# A helical minibinder against the autoproteolytic subunit of DNA polymerase V

## The starting interface

The starting design was an 82-residue helical minibinder, set against the autoproteolytic subunit of bacterial translesion DNA polymerase V. All structures and outcomes described here were computed, and none was measured experimentally.

Target sequence: MEGLKIYQGGSAKKQRNEVKLSQKAETGFVSPAADHLQKPLDLEELIVHRPAATFYVRAEGNAMKASGVQDGDILVVDRSVHPSDGNIVIAAIEEEPVIRRLVKRGSRLFLISDDSRFEPITIHPDTNWLIWGVITHVIHRYEV

Starting binder sequence: DDDLLDFFDLLLRSQADFFAELSESIENEDDLEELLERLEEFYREIMRRAREHFGENGARNAERMVRFSFRFWRERLAAHLR

Computed backbone of the complex, before any changes:
């Protein structure tokens, strides 16, 4: 079965390691005509709004490939974001992690895949389910 | 009756609000005991609402959801404080 590998909070093995503030690298989005006011871009500042609520998860499988999530991508998950209709979420169904789109229809909630091999999952109070967090960014590395 | 959808919205919003508050508490360097007390309050509220809406089965399912949701929270908090 195609699965999802969730990197368990990135910091699960951090012992004695400090979270480093990056040293300044001279980077920025610069046009040739406007270089005198640029300051270095800090990607973490751009992507991460609430660090204690933000996790990085490595995607496993291609259940949401048509939505831009490919196997091996790094997903930025913000657990402080309210899940809403249309969000791509990390969820657990019977304690199995999945990446799906949350869909609200009438009084029902569904977890829907881009892949037709997976039936929509109905969220029901008697089912062991959890919406773990909302995916806000996908980091896809091209081969170099 | 839309009680089921309202409960799901409440649960998901409560989870998100908790992590927003947790993030602020960590940024303010609040002590661990305060964070654990807030976690316990969150747990109690979710259980109470689940039992209110769905009885004992709801309470058991809510307990499982809360336990899974916060499984990694302790590890993240410990790493952040170290």
């Amino acid at each position: 079965m195609e699965g999802l590998k969730i990197y368990q909070g990135g910091s699960a093995k951090k012992q004695r390691n400090e979270v480093k503030l990056s040293q300044k690298a001279e980077t920025g989005f610069v046009s040739p005509a406007a270089d005198h006011l640029q300051k270095p871009l800090d990607l973490e500042e751009l992507i991460v709004h609430r660090p204690a609520a933000t996790f990085y998860v490595r995607a496993e499988g291609n259940a949401m490939k048509a939505s831009g999530v490919q196997d091996g991508d790094i997903l930025v998950v913000d657990r402080s974001v309210h899940p809403s209709d249309g969000n791509i979420v990390i969820a657990a169904i019977e304690e199995e992690p999945v990446i799906r789109r949350l869909v609200k229809r009438g009084s029902r909630l569904f977890l829907i895949s881009d892949d037709s091999r997976f039936e929509p999952i109905t969220i029901h109070p008697d089912t062991n389910w959890l919406i773990w967090g909302v995916i806000t960014h996908v980091i896809h590395r091209y081969e170099v | 009756d839309d009680d089921l959808l309202d409960f799901f919205d409440l649960l998901l919003r409560s989870q998100a609000d908790f992590f927003a508050e947790l993030s602020e508490s960590i940024e303010n360097e609040d002590d661990l005991e305060e964070l654990l007390e807030r976690l316990e309050e969150f747990y109690r509220e979710i259980m109470r609402r689940a039992r209110e809406h769905f009885g004992e089965n709801g309470a058991r399912n809510a307990e499982r959801m809360v336990r899974f949701s916060f499984r990694f929270w302790r590890e993240r908090l410990a790493a952040h404080l170290r």

Helix 1 of the binder ran across the target, with L4, L5, F8 and L12 on a hydrophobic patch formed by target L109, I123, P125, W129, I131 and P83. Further along, it passed the target loops bearing R79 to H82 and R50 to A53. Helix 3 lay against target P125 to W132 and reached F55, while helix 2 contributed F54.

Each mutant was compared with the parent sequence, meaning the best design up to that point. Below, mutated residues always belong to the binder, and the residues they contact belong to the target.

## The contact faces of helices 1 and 3

The first mutant combined A16L and R76A. A16 had rested on target S80 and H82, while R76 had hydrogen-bonded to the backbone of P51 and T54 and packed on F55. The mutant was a poorer predicted binder and could not be placed reliably. Crowding by leucine or loss of the arginine's hydrogen bonds could each have been responsible.

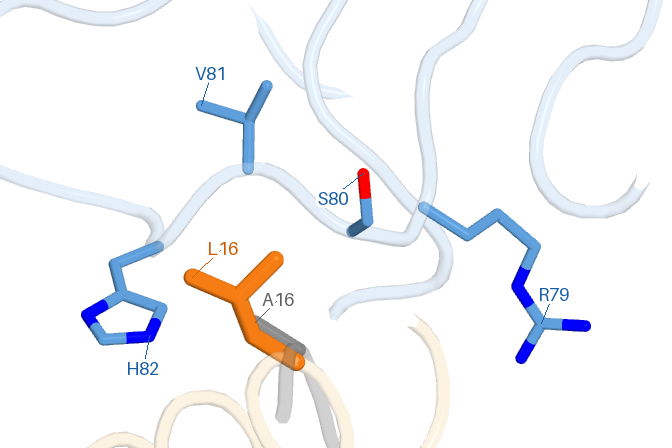
A16L, laid onto the earlier pose beside target R79 to H82, with the old side chain gray, the new one orange and target residues blue. Throughout, dashed lines are the polar contacts of just the one model drawn; some don't hold up in repeat predictions, and the text doesn't count them.

L5M, L12I, F19L and R76K came next. L5 had touched target S107 and L109, L12 had touched P83 and I131, and F19 had covered A53, R79 and S80; R76 was bonded as before. This mutant came out behind in the prediction, with no dependable binding geometry. The mutations were chemically conservative, but together they may have altered too many shapes at once.

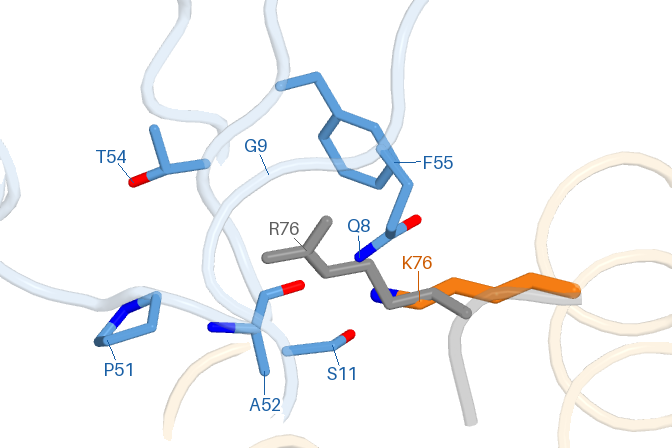
R76K near target P51, A52, T54 and F55.

Q15V and S69N replaced two polar contacts, from Q15 to the backbone of target I131 and W132, and from S69 to R79. S69 had also packed on L130. The prediction was essentially unchanged, so the parent sequence stayed. In a shifted pose, V15 only grazed R79 and N69 still hydrogen-bonded to it. New bonds from binder N57 and R64 to target D126 and N128 may have offset the losses.

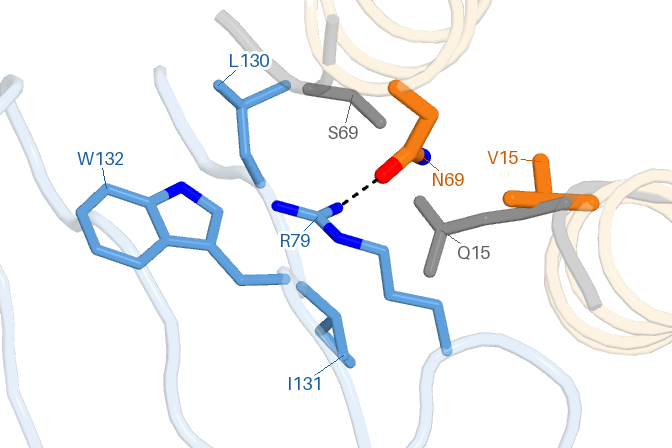
S69N and Q15V with target R79, L130, I131 and W132.

R64L altered a residue that only brushed target N128. It was expected neither to help nor to hurt, and was not kept. Leucine made the same glancing contact, suggesting that this position contributed little in that design.

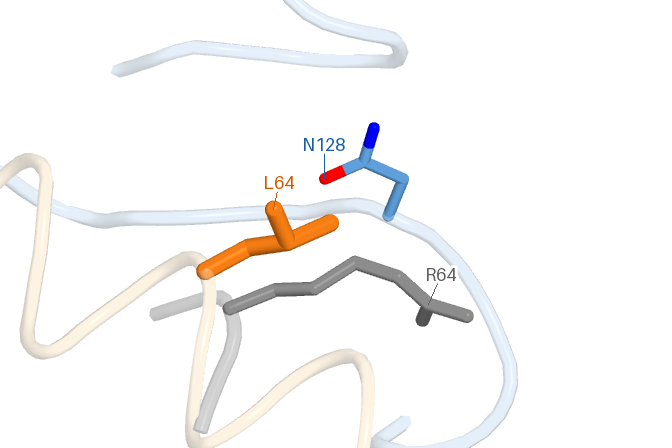
R64L beside target N128.

Another mutant paired F8L with Q15D. F8 had packed on target L109, I123 and W129, and Q15 had bonded to the strand backbone. The mutant came out level with the parent sequence, which was retained. The pose shifted, with L8 on W129 and I131 and D15 in a salt bridge with R79. That charge pair may have compensated for the smaller hydrophobic side chain.

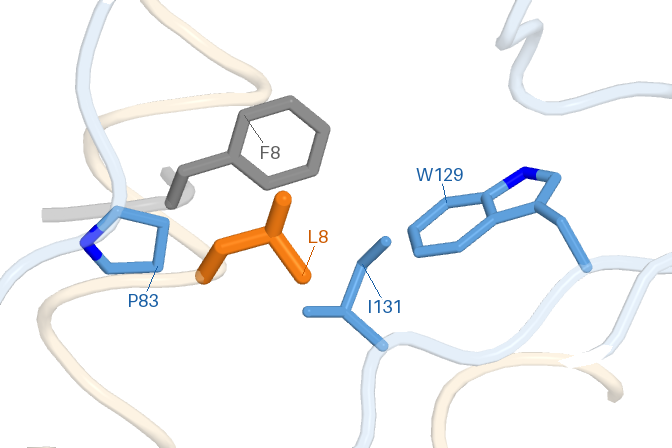
F8L with target P83, W129 and I131, the old binder laid onto the new pose.

## The hydrophobic patch and its neighbors

L4F and S23A changed opposite ends of helix 1, where L4 had packed on target P125 alone and S23 on R50. The result was a better predicted binder and became the parent sequence. F4 spread across L109, I123, H124, P125 and W129, while A23 still rested on R50. Fuller coverage of the patch by the aromatic ring was the likeliest explanation, although the two mutations were not tested separately.

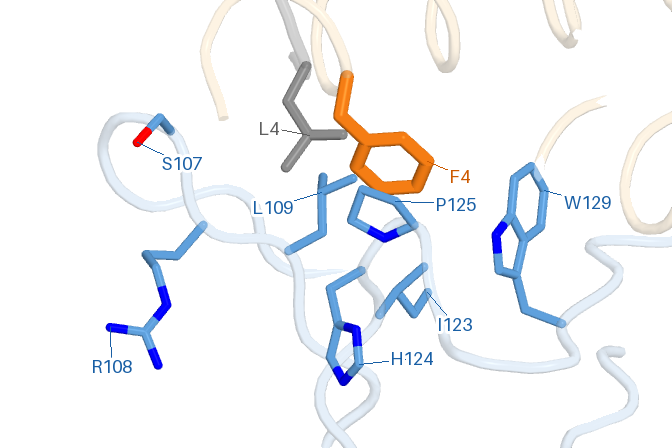
L4F among target L109, I123, H124, P125 and W129.

F8M, F19L, S69Y and F72Y were then applied together. F8 had sat among target L102, L109, I123, W129 and I131, and F19 on A53, R79 and S80. S69 had bonded to R79, and F72 had skimmed F55 and W132. The combination was expected to hurt badly, and no reliable pose emerged. Losing the ring at position 8 or adding bulk at 69 might have mattered, but the cause remained unresolved.

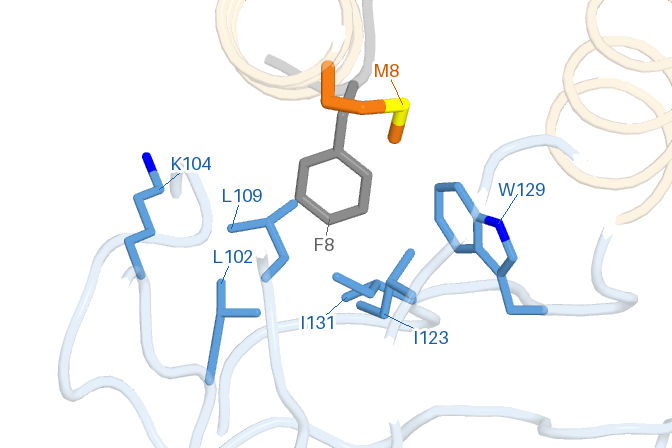
F8M with target L102, K104, L109, I123, W129 and I131.

The next mutant carried F4Y, L5E, F19R and R76Y. F4 had covered the patch, L5 had touched target L109, and F19 had lain against R79 and its neighbors. R76 had bonded to the backbone of P51 and A52. This was a far poorer predicted binder, with an uncertain placement. Glutamate beside hydrophobic L109 and arginine beside positive R79 were both plausible mismatches.

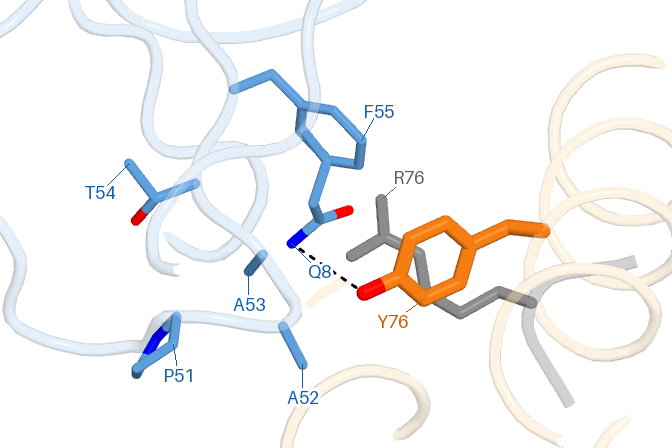
R76Y near target P51 to F55.

M65Q and W73Y changed helix 3. M65 had packed on target W129 and L130, whereas W73 had no persistent target contact. The mutant came out ahead in the prediction, and both mutations were carried forward. Q65 packed on L130 and I131 and hydrogen-bonded to the I131 backbone; Y73 remained clear of the target. The amide probably satisfied an exposed strand edge as methionine could not, though an indirect effect of Y73 was not excluded.

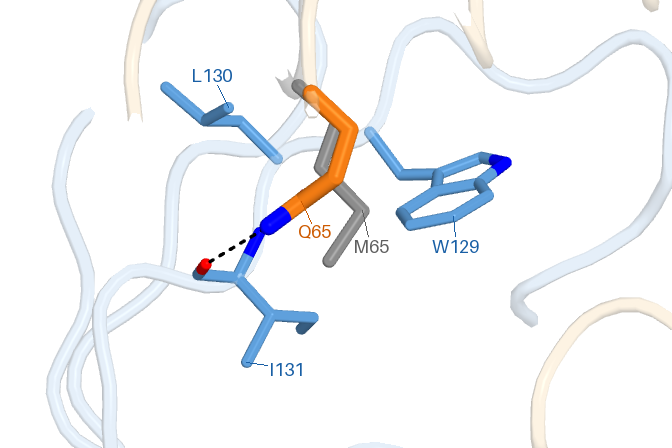
M65Q beside target W129, L130 and I131.

L5F, D9E, E24D and E27D followed. L5 had packed on target K104, S107 and L109, and D9 had formed a salt bridge with K104. Neither E24 nor E27 had engaged the target consistently. The set was expected to help and entered the parent sequence. F5 kept the leucine's partners, E9 reached H82 as well as K104, D24 paired with R50, and D27 stayed unengaged. A broader ring and the longer reach of glutamate may both have contributed, but no single mutation could be credited.

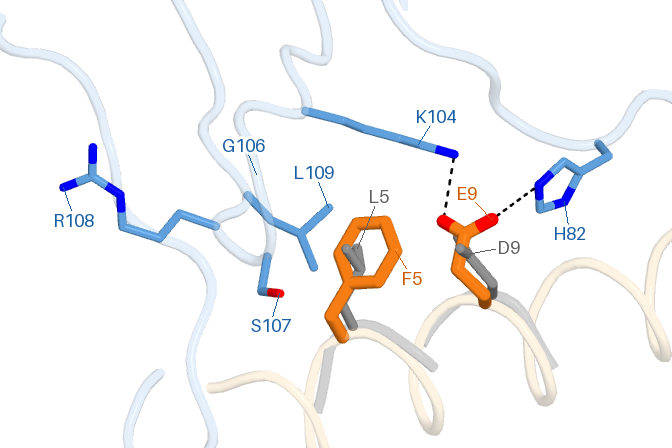
L5F and D9E with target H82, K104, S107 and L109.

## The P125 to W129 segment and flanking contacts

A20E was combined with N61K. A20 had packed on target R50, while N61 had hydrogen-bonded to the backbone of P125, T127 and W129 and packed on W129. The mutant fell far behind in the prediction. E20 formed a salt bridge with R50 as binder D24 lost its own, and K61 merely brushed P125 and D126. Loss of the asparagine's backbone bonds seemed the likelier cause.

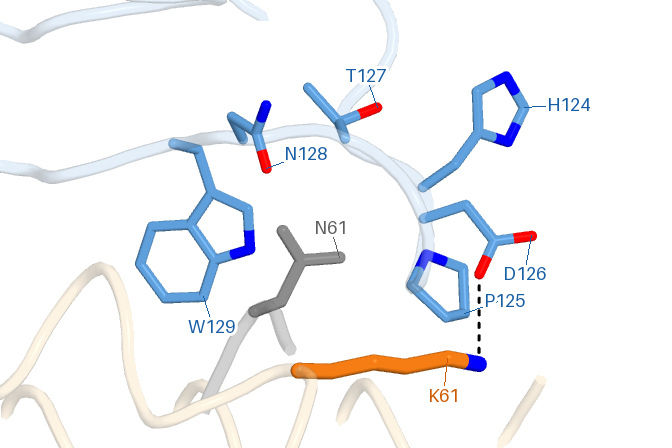
N61K beside target H124 to W129.

N61R changed the same backbone-bonded asparagine on its own. It too was a much poorer predicted binder. R61 formed a salt bridge with target D126, but the backbone bonds disappeared, as did the packing of binder F54 on P125. A short amide that both donates and accepts hydrogen bonds apparently suited this segment better than a long cation.

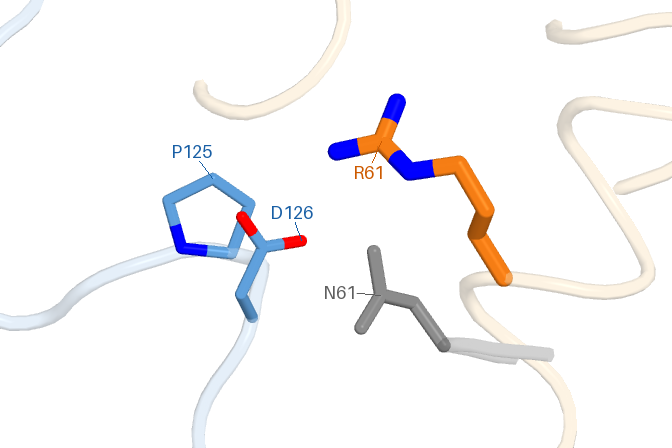
N61R with target P125 and D126, the old binder laid onto the new pose.

L11M, F54I, F68W and R76G spanned all three helices. L11 had grazed target W129, F54 had packed on P125, and F68 on R79, L130 and W132. R76 had bonded to the backbone of A52 and T54. Together the mutations were expected to hurt severely. The pose moved: M11 and I54 packed on W129, W68 went to A92, E95 and P97, and G76 scarcely reached F55. Binder F4 and F5 lost L109 and K104 respectively, so the new contacts probably came at the expense of the established fit.

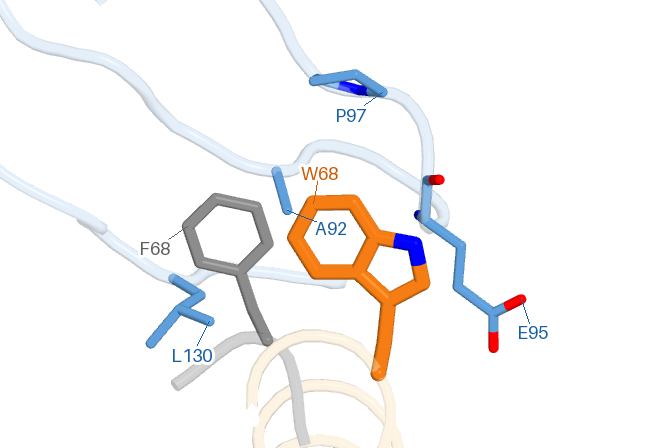
F68W with target A92, E95, P97 and L130, the old binder laid onto the new pose.

D2H, F4I, N61H and R76Y replaced a hydrogen bond to target S107, the ring covering the patch, and the backbone-bonding asparagine and arginine. The prediction put this mutant far behind. In a shifted pose, H2 had no lasting contact, I4 kept only P125, H61 grazed D126 and Y76 packed on R79. Several anchors had apparently been weakened at once.

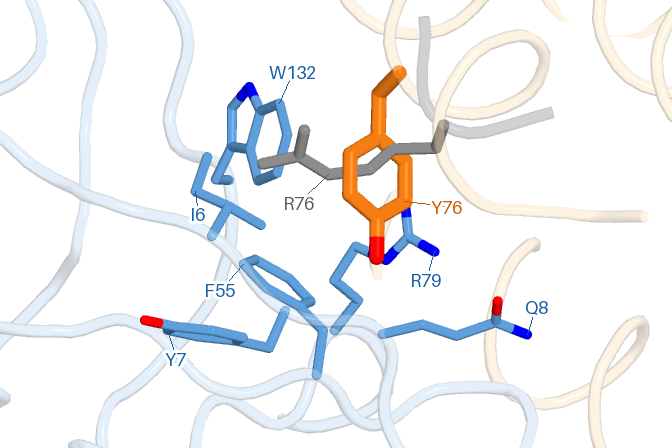
R76Y with target F55, R79 and W132, the old binder laid onto the new pose.

## Helix 1 from the patch to the R50 loop

D24N removed the charge from a residue salt-bridged to target R50. It made no appreciable difference to the prediction and was not adopted. N24 hardly reached R50, which suggested that this peripheral bridge was dispensable.

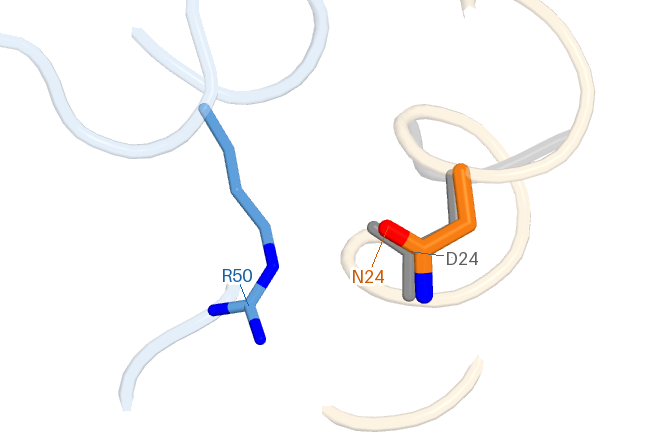
D24N beside target R50.

F8I and A16K were tested together. F8 had packed on target L109, I123, W129 and I131, and A16 on S80 and H82. The pair gave a far poorer predicted binder. I8 retained only L109 and W129, while K16 lay against S80, V81 and H82. Because leucine at position 8 had earlier been tolerated alongside Q15D, ring loss alone was an incomplete explanation. Isoleucine's branching or crowding at position 16, as suspected for A16L, may have contributed.

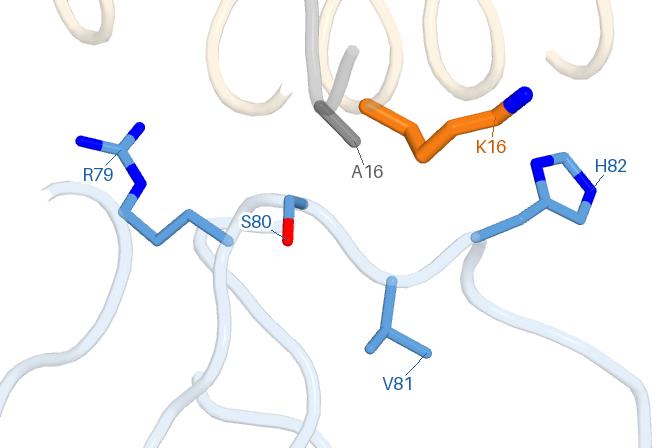
A16K beside target R79 to H82, the old binder laid onto the new pose.

F4W, E9D, F19H and R76F formed another mutant. F4 had covered the patch, E9 had linked target H82 and K104, F19 had packed on R79 and S80, and R76 had bonded to the A52 and T54 backbone. It came out far behind in the prediction. W4 missed L109 and I123, D9 lost both partners, and F76 only skimmed A52. H19 gained a bond to the R79 backbone, apparently too little to offset these losses.

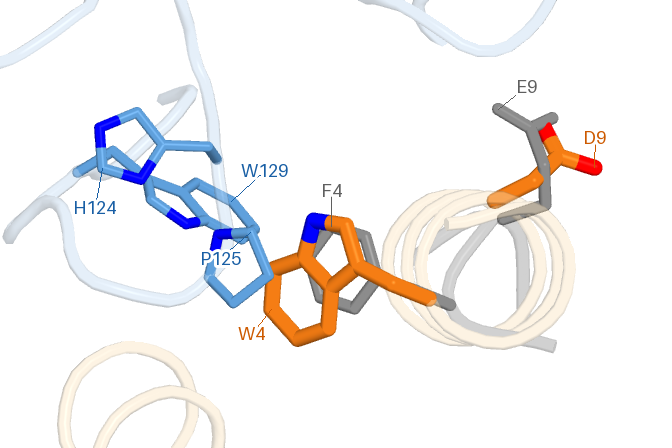
F4W and E9D with target H124, P125 and W129, the old binder laid onto the new pose.

F4Y and A20G changed the ring on the patch and the alanine on target R50. They were expected to hurt greatly. Y4 kept only H124 and P125, and G20 made faint contact with R50 and S80. The hydroxyl may have kept the ring out of the hydrophobic site, and glycine may also have destabilized the helix.

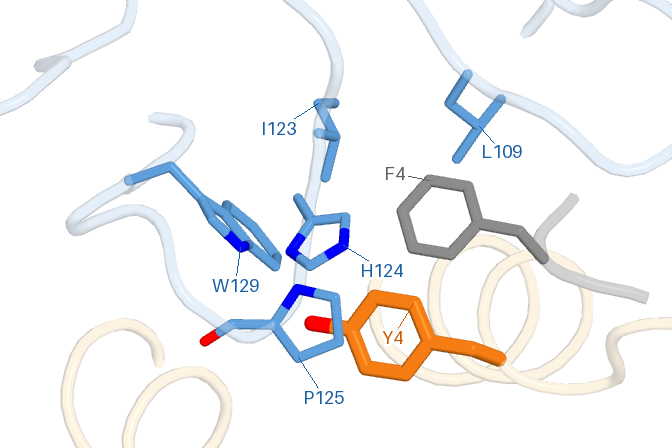
F4Y with target L109, I123, H124, P125 and W129.

F19S shrank a residue that had packed on target R79 and S80. This mutant was a better predicted binder and replaced the parent sequence. S19 kept both partners, and binder Q15 now packed on R79. A small polar residue may have left more room beside this polar loop, although the contacts explained the gain only partly. Leucine, arginine and histidine, all larger than serine, had appeared here only alongside other mutations.

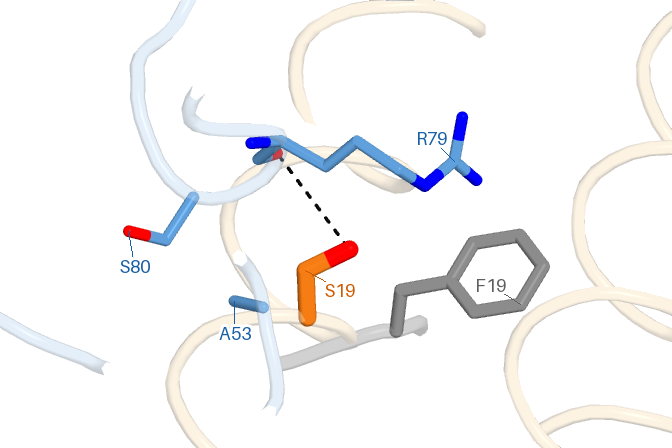
F19S beside target A53, R79 and S80.

## The interface as a whole

The F19S mutant was the best design overall, a far better predicted binder than the start, with a confidently modelled interface. It carried L4F, L5F, D9E, F19S, S23A, E24D, E27D, M65Q and W73Y.

Final binder sequence: DDDFFDFFELLLRSQADFSAELADSIDNEDDLEELLERLEEFYREIMRRAREHFGENGARNAERQVRFSFRFYRERLAAHLR

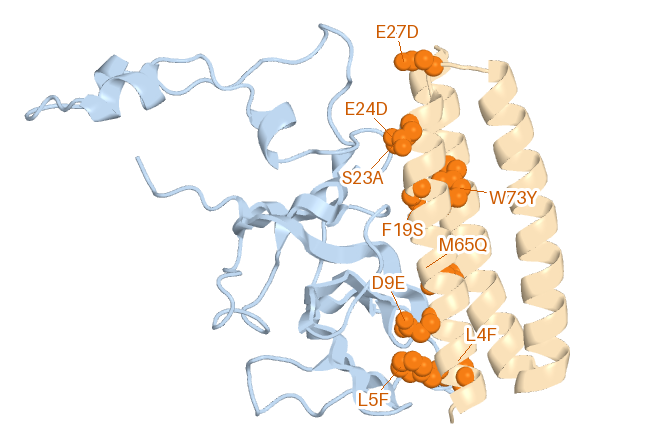
The final complex, with the target pale blue, the binder pale orange and side chains that differ from the start as orange spheres.

The predictions favored hydrophobic coverage of target L109, I123, P125, W129 and I131 by binder F4, F5, F8 and L12. Phenylalanine fitted position 4 best; leucine, isoleucine, tyrosine and tryptophan covered less of the patch wherever a pose was available. Glutamate at position 9 linked target K104 and H82.

On helix 3, the predictions favored side chains that hydrogen-bond to the target backbone: asparagine at 61 for P125 to W129, glutamine at 65 for I131, and arginine at 76 for P51 to T54. Every mutant that replaced R76 fell behind, though each also carried other mutations. Binder F68 and F72 supplied aromatic packing around target L130, W132 and F55.

Beside the target's R79 and R50 loops, the favored residues were small, with alanine at binder positions 16, 20 and 23 and serine at 19. The predictions argued against bulk at 16, a larger ring at 68 and, most directly, trading the backbone bonds of N61 for a salt bridge.